Mutating a minibinder against a Paenibacillus protein

The target is a phospholipase/carboxylesterase/thioesterase domain-containing protein from Paenibacillus.

Target sequence, possibly a single domain: MGGNGTWDFASRSPELFSAIVPISGWFEPDKAMLLKNVPIWAFHCVDDDVVHVSGTENMVKALTNIGGNIKVTYYSGLKHDHKVFHETYNNAELYTWLLTHKK

Starting binder: LKKNSKNKRYLVRIPPELSEESVEEIENAVVVEDGGERWLEFETLEDVIKALKIILERSSPLYRNPLRIFEESKEPEIIPILIDAP

Backbone model:
Amino acid sequence: MGGNGTWDFASRSPELFSAIVPISGWFEPDKAMLLKNVPIWAFHCVDDDVVHVSGTENMVKALTNIGGNIKVTYYSGLKHDHKVFHETYNNAELYTWLLTHKK
Amino acid sequence: LKKNSKNKRYLVRIPPELSEESVEEIENAVVVEDGGERWLEFETLEDVIKALKIILERSSPLYRNPLRIFEESKEPEIIPILIDAP
Repeated sequence: MGGNGTWDFASRSPELFSAIVPISGWFEPDKAMLLKNVPIWAFHCVDDDVVHVSGTENMVKALTNIGGNIKVTYYSGLKHDHKVFHETYNNAELYTWLLTHKK
Repeated sequence: LKKNSKNKRYLVRIPPELSEESVEEIENAVVVEDGGERWLEFETLEDVIKALKIILERSSPLYRNPLRIFEESKEPEIIPILIDAP
């Protein structure tokens, strides 16, 4: 659920969202085309020992290769901790970025 | 004095699973109903950000939250978002 929830939900209904924010997740890179037109800011800790950071890295690579709108922030030292979510929610730039994307 | 035509109103949907205690903790908001849903209305982006932190921390693992921005004399801009929650 938390691992690929945002990726998966948005891939099935990409038209519903002006922007998505996957956190510490993974998805199938060969499905990146489904998300090509969705603005994405992904967050992941490089030392995540539950969901390896390649889950995000592979999606970033796939979306970049097809010209998708993908932005990524990597943390270190937080592993797979609720602190990753708290750091993300406390990022004031996230909210200004969200408001730049309109349907 | 004069109404600034650049005044913005921000609406943040209140997810139905959010407790009334959490809604009451959100400062500088007016609860409004529109389209069969409940919204928090704010005058500043700063207060929207504070509210979204509370909503995201206390909502289900997948959170969908449409943001609406109104400027006087303009159509509302809608920003439906999806964010992972803990």

Every structure and binding effect described here is predicted by computer, and none has been measured.

1. What does A29G do to a binder loop where Ala29 has no steady contact with the target? The variant is about level with the start by the score, so the start remains the working design. Gly29 makes no lasting contact either, which suggests that the lost methyl group matters little.

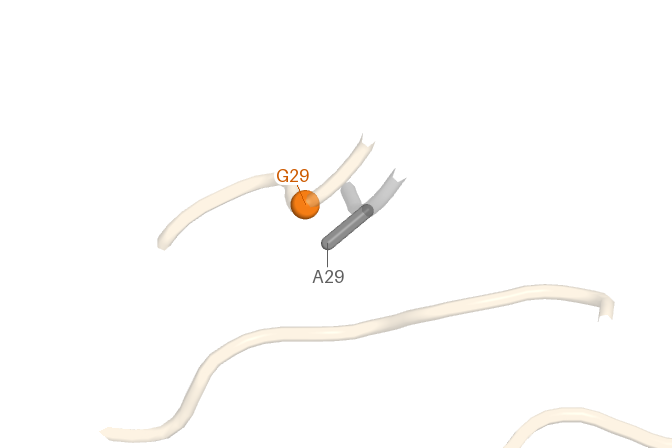
A29G, with no target residue near enough to draw; close-ups show old side chains in gray, new ones in orange and target residues in blue. Here and below, any dashes link polar atoms that lie close in one sampled model; the text follows the consensus of the predictions, so the two can differ.

2. How do I49L and A85S fare, given that binder Ile49 rests against target Tyr95 and binder Ala85 grazes target Phe85 and Tyr89? The pair underperforms in silico and is dropped. The variant cannot be placed on the target with confidence. Leucine may fit the tyrosine ring differently, or polar serine may suit its aromatic neighbors poorly.

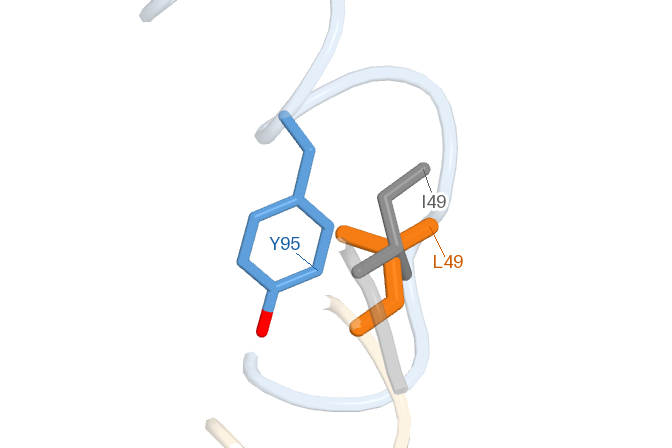
I49L beside target Tyr95.

3. What follows from P66T in a binder strand and S73G in a loop, where neither original residue keeps contact with the target? This variant is superior by the score and becomes the working design. The new residues also stay off the interface, while binder Asp84 gains contact with target Pro22 and binder Lys53 loses its hydrogen bond to target Asn90. Replacing proline restores a backbone NH and could regularize the strand, but neither mutation is tested alone.

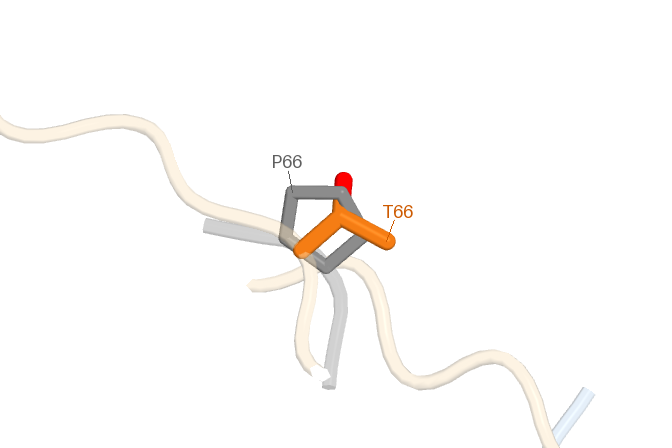
P66T, with no target residue close enough to show.

4. What happens with P80L and L82N, in the binder strand that pairs with the target's backbone? Pro80 touches target Leu16, Phe17 and Lys103 and hydrogen bonds to Ser18. Leu82 sits among target Thr6, Phe9, Phe17 and Ile20, with backbone bonds to Ala19 and Val21. In silico the pair underperforms by a wide margin and is discarded. No reliable complex emerges. Asparagine probably suits this largely hydrophobic pocket badly, and losing proline's rigidity may add to the cost.

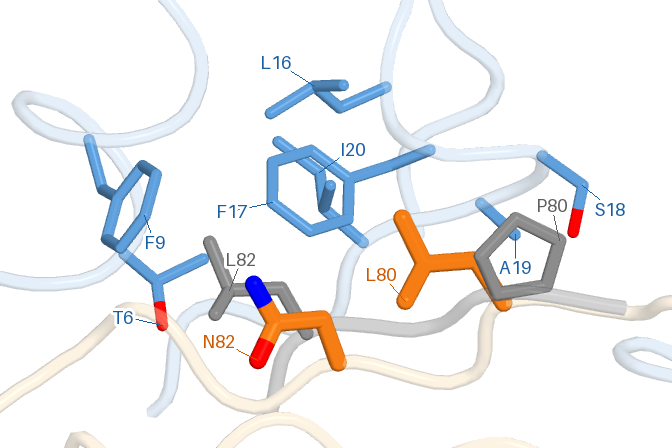
P80L and L82N laid onto the earlier pose, near target Thr6, Phe9, Leu16, Phe17 and Ile20.

5. On the binder's second helix, Leu45 meets target Leu99 and Leu56 meets target Tyr89, so what comes of L45E and L56S? The result is inferior by the score and is not kept. Both new residues still reach those partners, but binder Glu57 loses its hydrogen bond to target His86. A charged or small polar side chain likely covers these nonpolar surfaces less well than leucine.

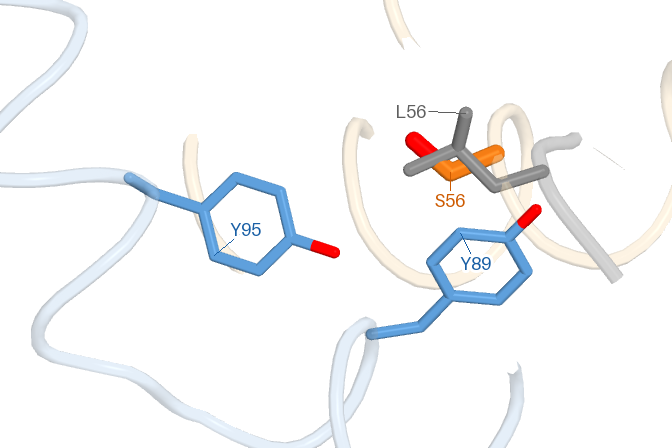
L56S beside target Tyr89 and Tyr95.

6. What if L56P changes that same helical contact with target Tyr89, while I83V shortens a binder strand residue lying against target Val21? The variant underperforms heavily in silico and is set aside. Its position on the target is uncertain. Proline tends to break helices and is the natural suspect, though valine's smaller surface could also contribute.

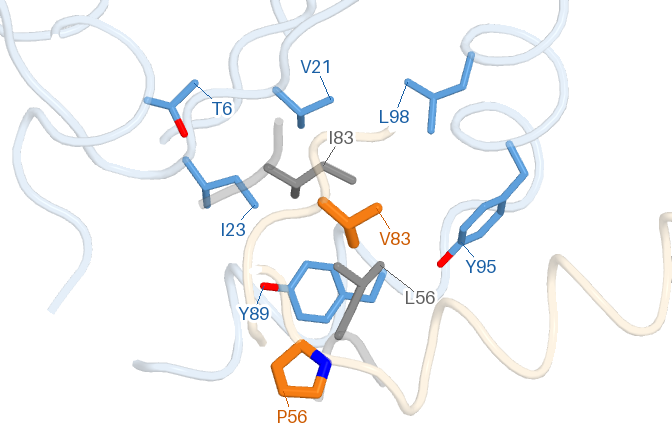
L56P and I83V overlaid on the earlier pose, with target Val21, Tyr89 and Tyr95.

7. How does the design respond to L67Q, when binder Leu67 only brushes target Leu99? By the score it is far inferior, so leucine stays. No dependable binding arrangement is predicted. Such a light contact hardly explains so large a drop, and the leucine may instead support the binder's own hydrophobic core.

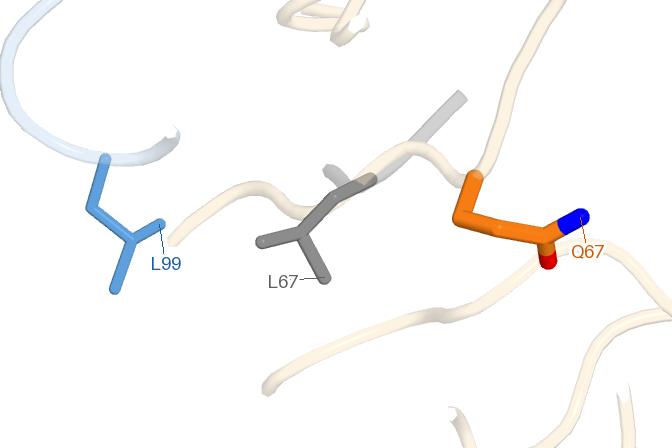
L67Q laid onto the earlier pose, near target Leu99.

8. What is the effect of I49K and P86V, which replace the isoleucine against target Tyr95 and the binder's terminal proline against target Phe85 and Tyr89? Together they underperform sharply in silico, and neither is retained. The modelled complex is too uncertain to read contacts from. A charge at a hydrophobic helix position is a plausible cause, as is a looser chain end.

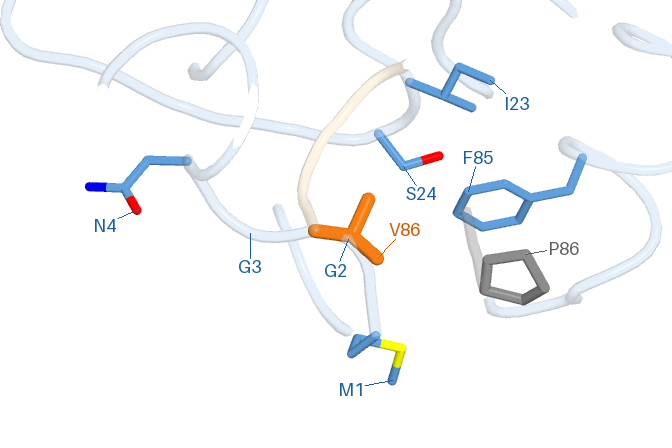
P86V overlaid on the earlier pose, with target Ile23, Ser24 and Phe85.

9. Does L52F change anything where binder Leu52 leans on target Tyr95? The two designs roughly tie in silico, and the working design stands. Phe52 keeps the tyrosine contact, and binder Leu67 settles more closely against target Leu99. There seems to be room for an aromatic ring here, with no clear reward for it.

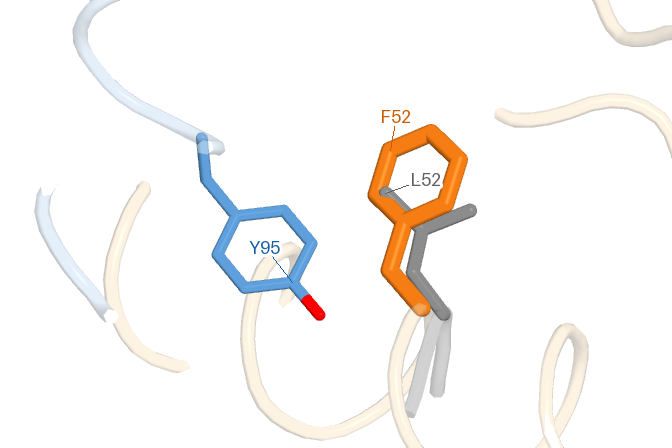
L52F next to target Tyr95.

10. What about L67A and A85Q, at binder positions that only skim target Leu99 and the target's Phe85 and Tyr89, respectively? The combination is far inferior by the score and is rejected. Ala67 has no steady target contact, while Gln85 still skims both rings. Binder Leu56 gains target Tyr95, but binder Glu57, Leu62 and Pro86 lose interactions with target His86, Thr6 and Tyr89, respectively. These scattered shifts would fit a structural role for Leu67, although glutamine may share the blame.

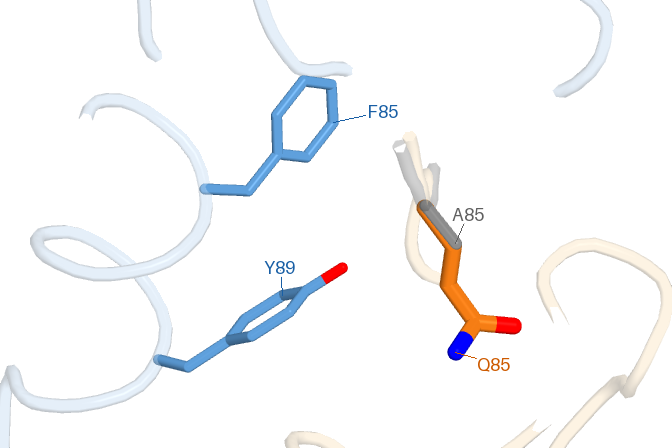
A85Q beside target Phe85 and Tyr89.

11. Where do I49E and K53W lead, with binder Ile49 lying on target Tyr95 and binder Lys53 just reaching target Tyr89, Asn90 and Tyr95? They underperform the working design in silico and are left behind. Glu49 still meets Tyr95, and Trp53 lies against target His86 and Tyr89. Binder Ile69 picks up target Leu99, while binder Glu57 comes off target Tyr89. Partly burying a carboxylate, or crowding Glu57, may cost more than the added packing returns.

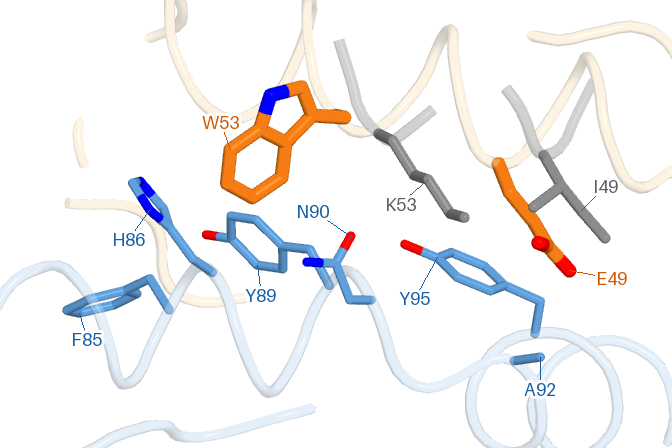
I49E and K53W among target His86, Tyr89, Asn90 and Tyr95.

12. How does L82W play out in the pocket that target Thr6, Phe9, Phe17 and Ile20 form around binder Leu82? Tryptophan is inferior by the score, and leucine remains. Trp82 adds a hydrogen bond to target Thr6 but gives up the Ile20 contact and the backbone bond to Ala19. Binder Leu62 also loses target Gly5, Thr6 and Phe9, though binder Lys53 regains its bond to target Asn90. The ring appears too bulky, disturbing both the strand pairing and its neighbor.

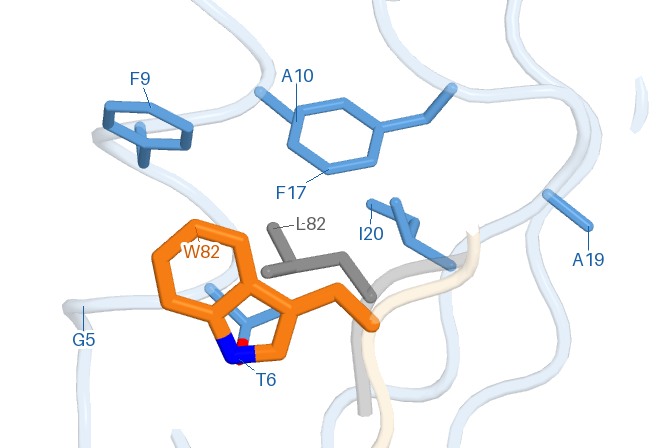
L82W surrounded by target Thr6, Phe9, Phe17, Ala19 and Ile20.

13. What do L62M and L67S bring, when binder Leu62 covers target Gly5, Thr6 and Phe9 and binder Leu67 lightly touches target Leu99? The variant underperforms severely in silico and goes no further. Met62 keeps Gly5 and Phe9 but not Thr6, and Ser67 still grazes Leu99. These modest contact changes leave the drop unexplained, pointing again to a possible need for leucine at binder position 67.

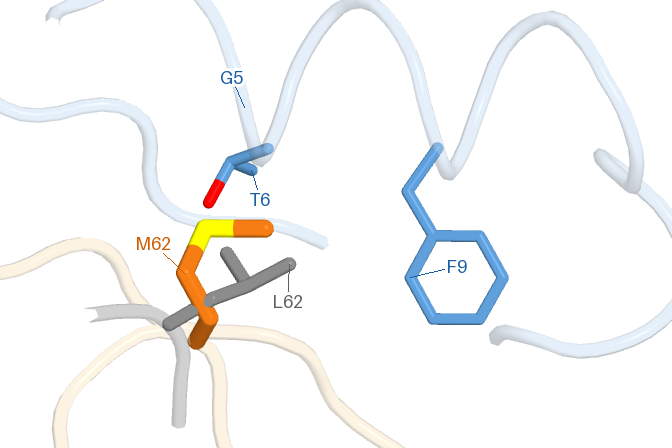
L62M with target Gly5, Thr6 and Phe9.

14. In the binder's pairing strand, Ile81 touches target Leu98 and Ile83 touches target Val21, so how do I81W and I83Y compare? By the score they are greatly inferior, and both isoleucines stay. The prediction finds no convincing placement. Isoleucine's branched side chain favors strands, and two large rings may not fit where the backbones must approach closely.

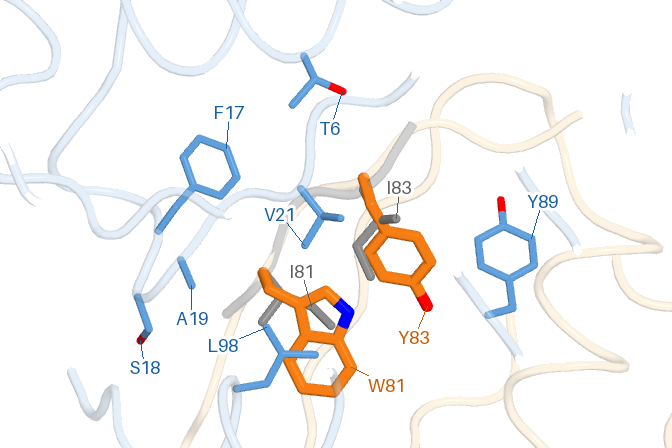
I81W and I83Y near target Val21, Tyr89 and Leu98.

15. What results from E57R and I83H, where binder Glu57 hydrogen bonds to target His86 and lies against it and Tyr89, and binder Ile83 meets target Val21? This pair underperforms drastically in silico and is not adopted. No trustworthy pose is available to inspect. Reversing the charge could remove the histidine bond, while a polar ring may be a poor partner for valine.

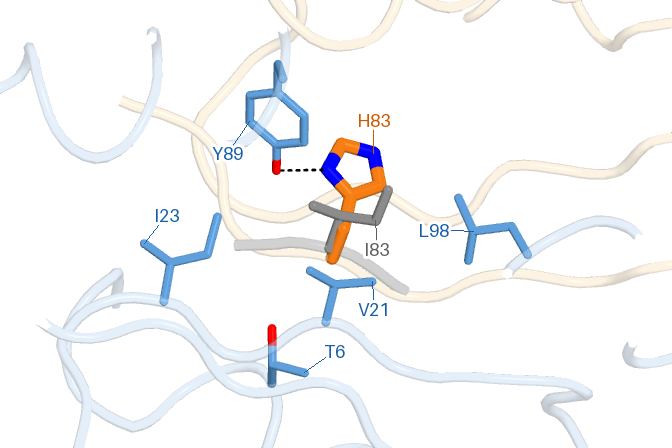
I83H with target Val21, Ile23, Tyr89 and Leu98.

16. How much do P61G and Y63L matter, given that neither the binder's loop proline nor its strand tyrosine holds a target contact? The variant outperforms the working design by a wide margin in silico and takes its place. Neither new residue steadily touches the target. Binder Lys53 recovers its bond to target Asn90 and binder Leu82 adds target Ala10, while binder Pro86 loses target Tyr89. The mutations flank binder Leu62 and may help that segment settle, but their separate shares are unknown.

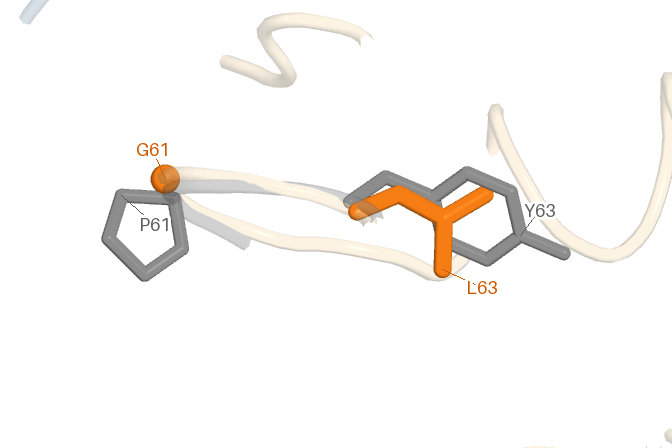
P61G and Y63L, with no target residue within drawing distance.

17. What changes with R64K and P86A, when binder Arg64 lies along target Phe17 and binder Pro86 sits against target His82 and Phe85? The outcome is inferior by the score, leaving the working design as it is. Lys64 reaches target Phe9 as well as Phe17, whereas Ala86 retains only Phe85. Both trials that replace this proline lose ground, so its ring may be useful, though each includes a second mutation.

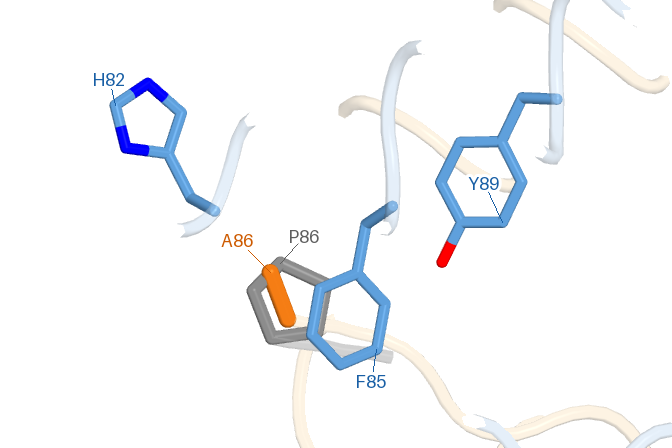
P86A near target His82, Phe85 and Tyr89.

18. Does E71T make a difference at a binder strand position where glutamate has no stable target contact? It outperforms the working design in silico and is carried forward. Thr71 has no such contact either, but binder Pro80 now nestles against target Ser18. Threonine's preference for strands may steady the fold, since the contacts alone offer little explanation.

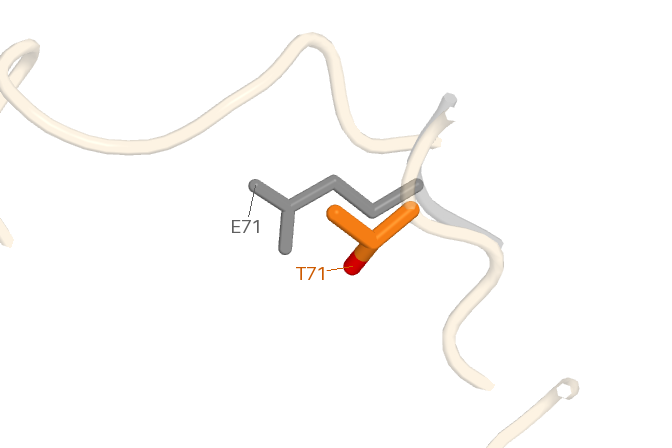
E71T, with no target residue near enough to appear.

The best design overall comes from trial 18 and carries P61G, Y63L, P66T, E71T and S73G. It is far superior to the start by the score, and its interface is predicted with confidence.

Final binder: LKKNSKNKRYLVRIPPELSEESVEEIENAVVVEDGGERWLEFETLEDVIKALKIILERSSGLLRNTLRIFTEGKEPEIIPILIDAP

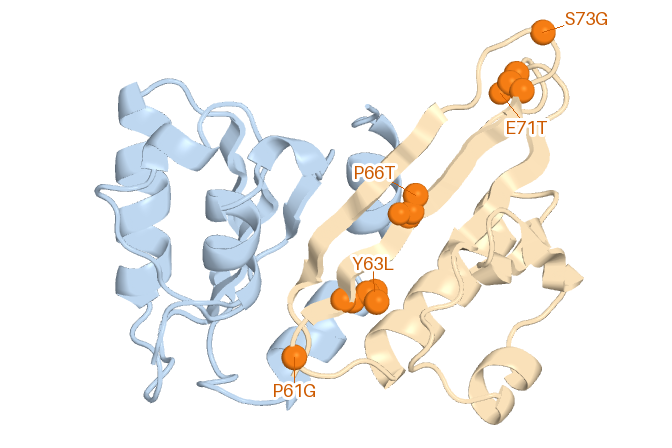
The whole final complex, with the target in pale blue, the binder in pale orange and side chains that differ from the start as orange spheres.

For this target, the predictions favor a binder strand, Ile78 through Asp84, that makes backbone hydrogen bonds to target Ser18, Ala19, Val21 and Lys103. At its center they prefer a medium-sized hydrophobic residue, Leu82, in the pocket by target Phe9 and Phe17, with Pro80, Ile81 and Ile83 alongside. Polar contacts hold the ends in the model: binder Glu77 forms a salt bridge with target Lys102, and binder Asp84 hydrogen bonds to target Thr6 and the backbone of Ile23.

Beside that strand, the favored helix presents hydrophobic Leu45, Ile49, Leu52 and Leu56 to target Leu99, Tyr95 and Tyr89, with phenylalanine tolerated at 52. Binder Glu57 bonds to target His86, binder Leu62 and Arg64 cover the area around target Phe9, and binder Pro86 rests on target His82 and Phe85.

The predictions argue against tryptophan at binder position 82 and against small or polar replacements for Leu67, despite its slight contact. On the less direct evidence of paired mutations, they also disfavor charges or proline on the helix's hydrophobic face, rings at 81 and 83, and a polar residue at 82. All the retained mutations lie at positions without steady target contact, so the predictions favor preserving the contact residues while adjusting the strand and loops that probably hold them in place.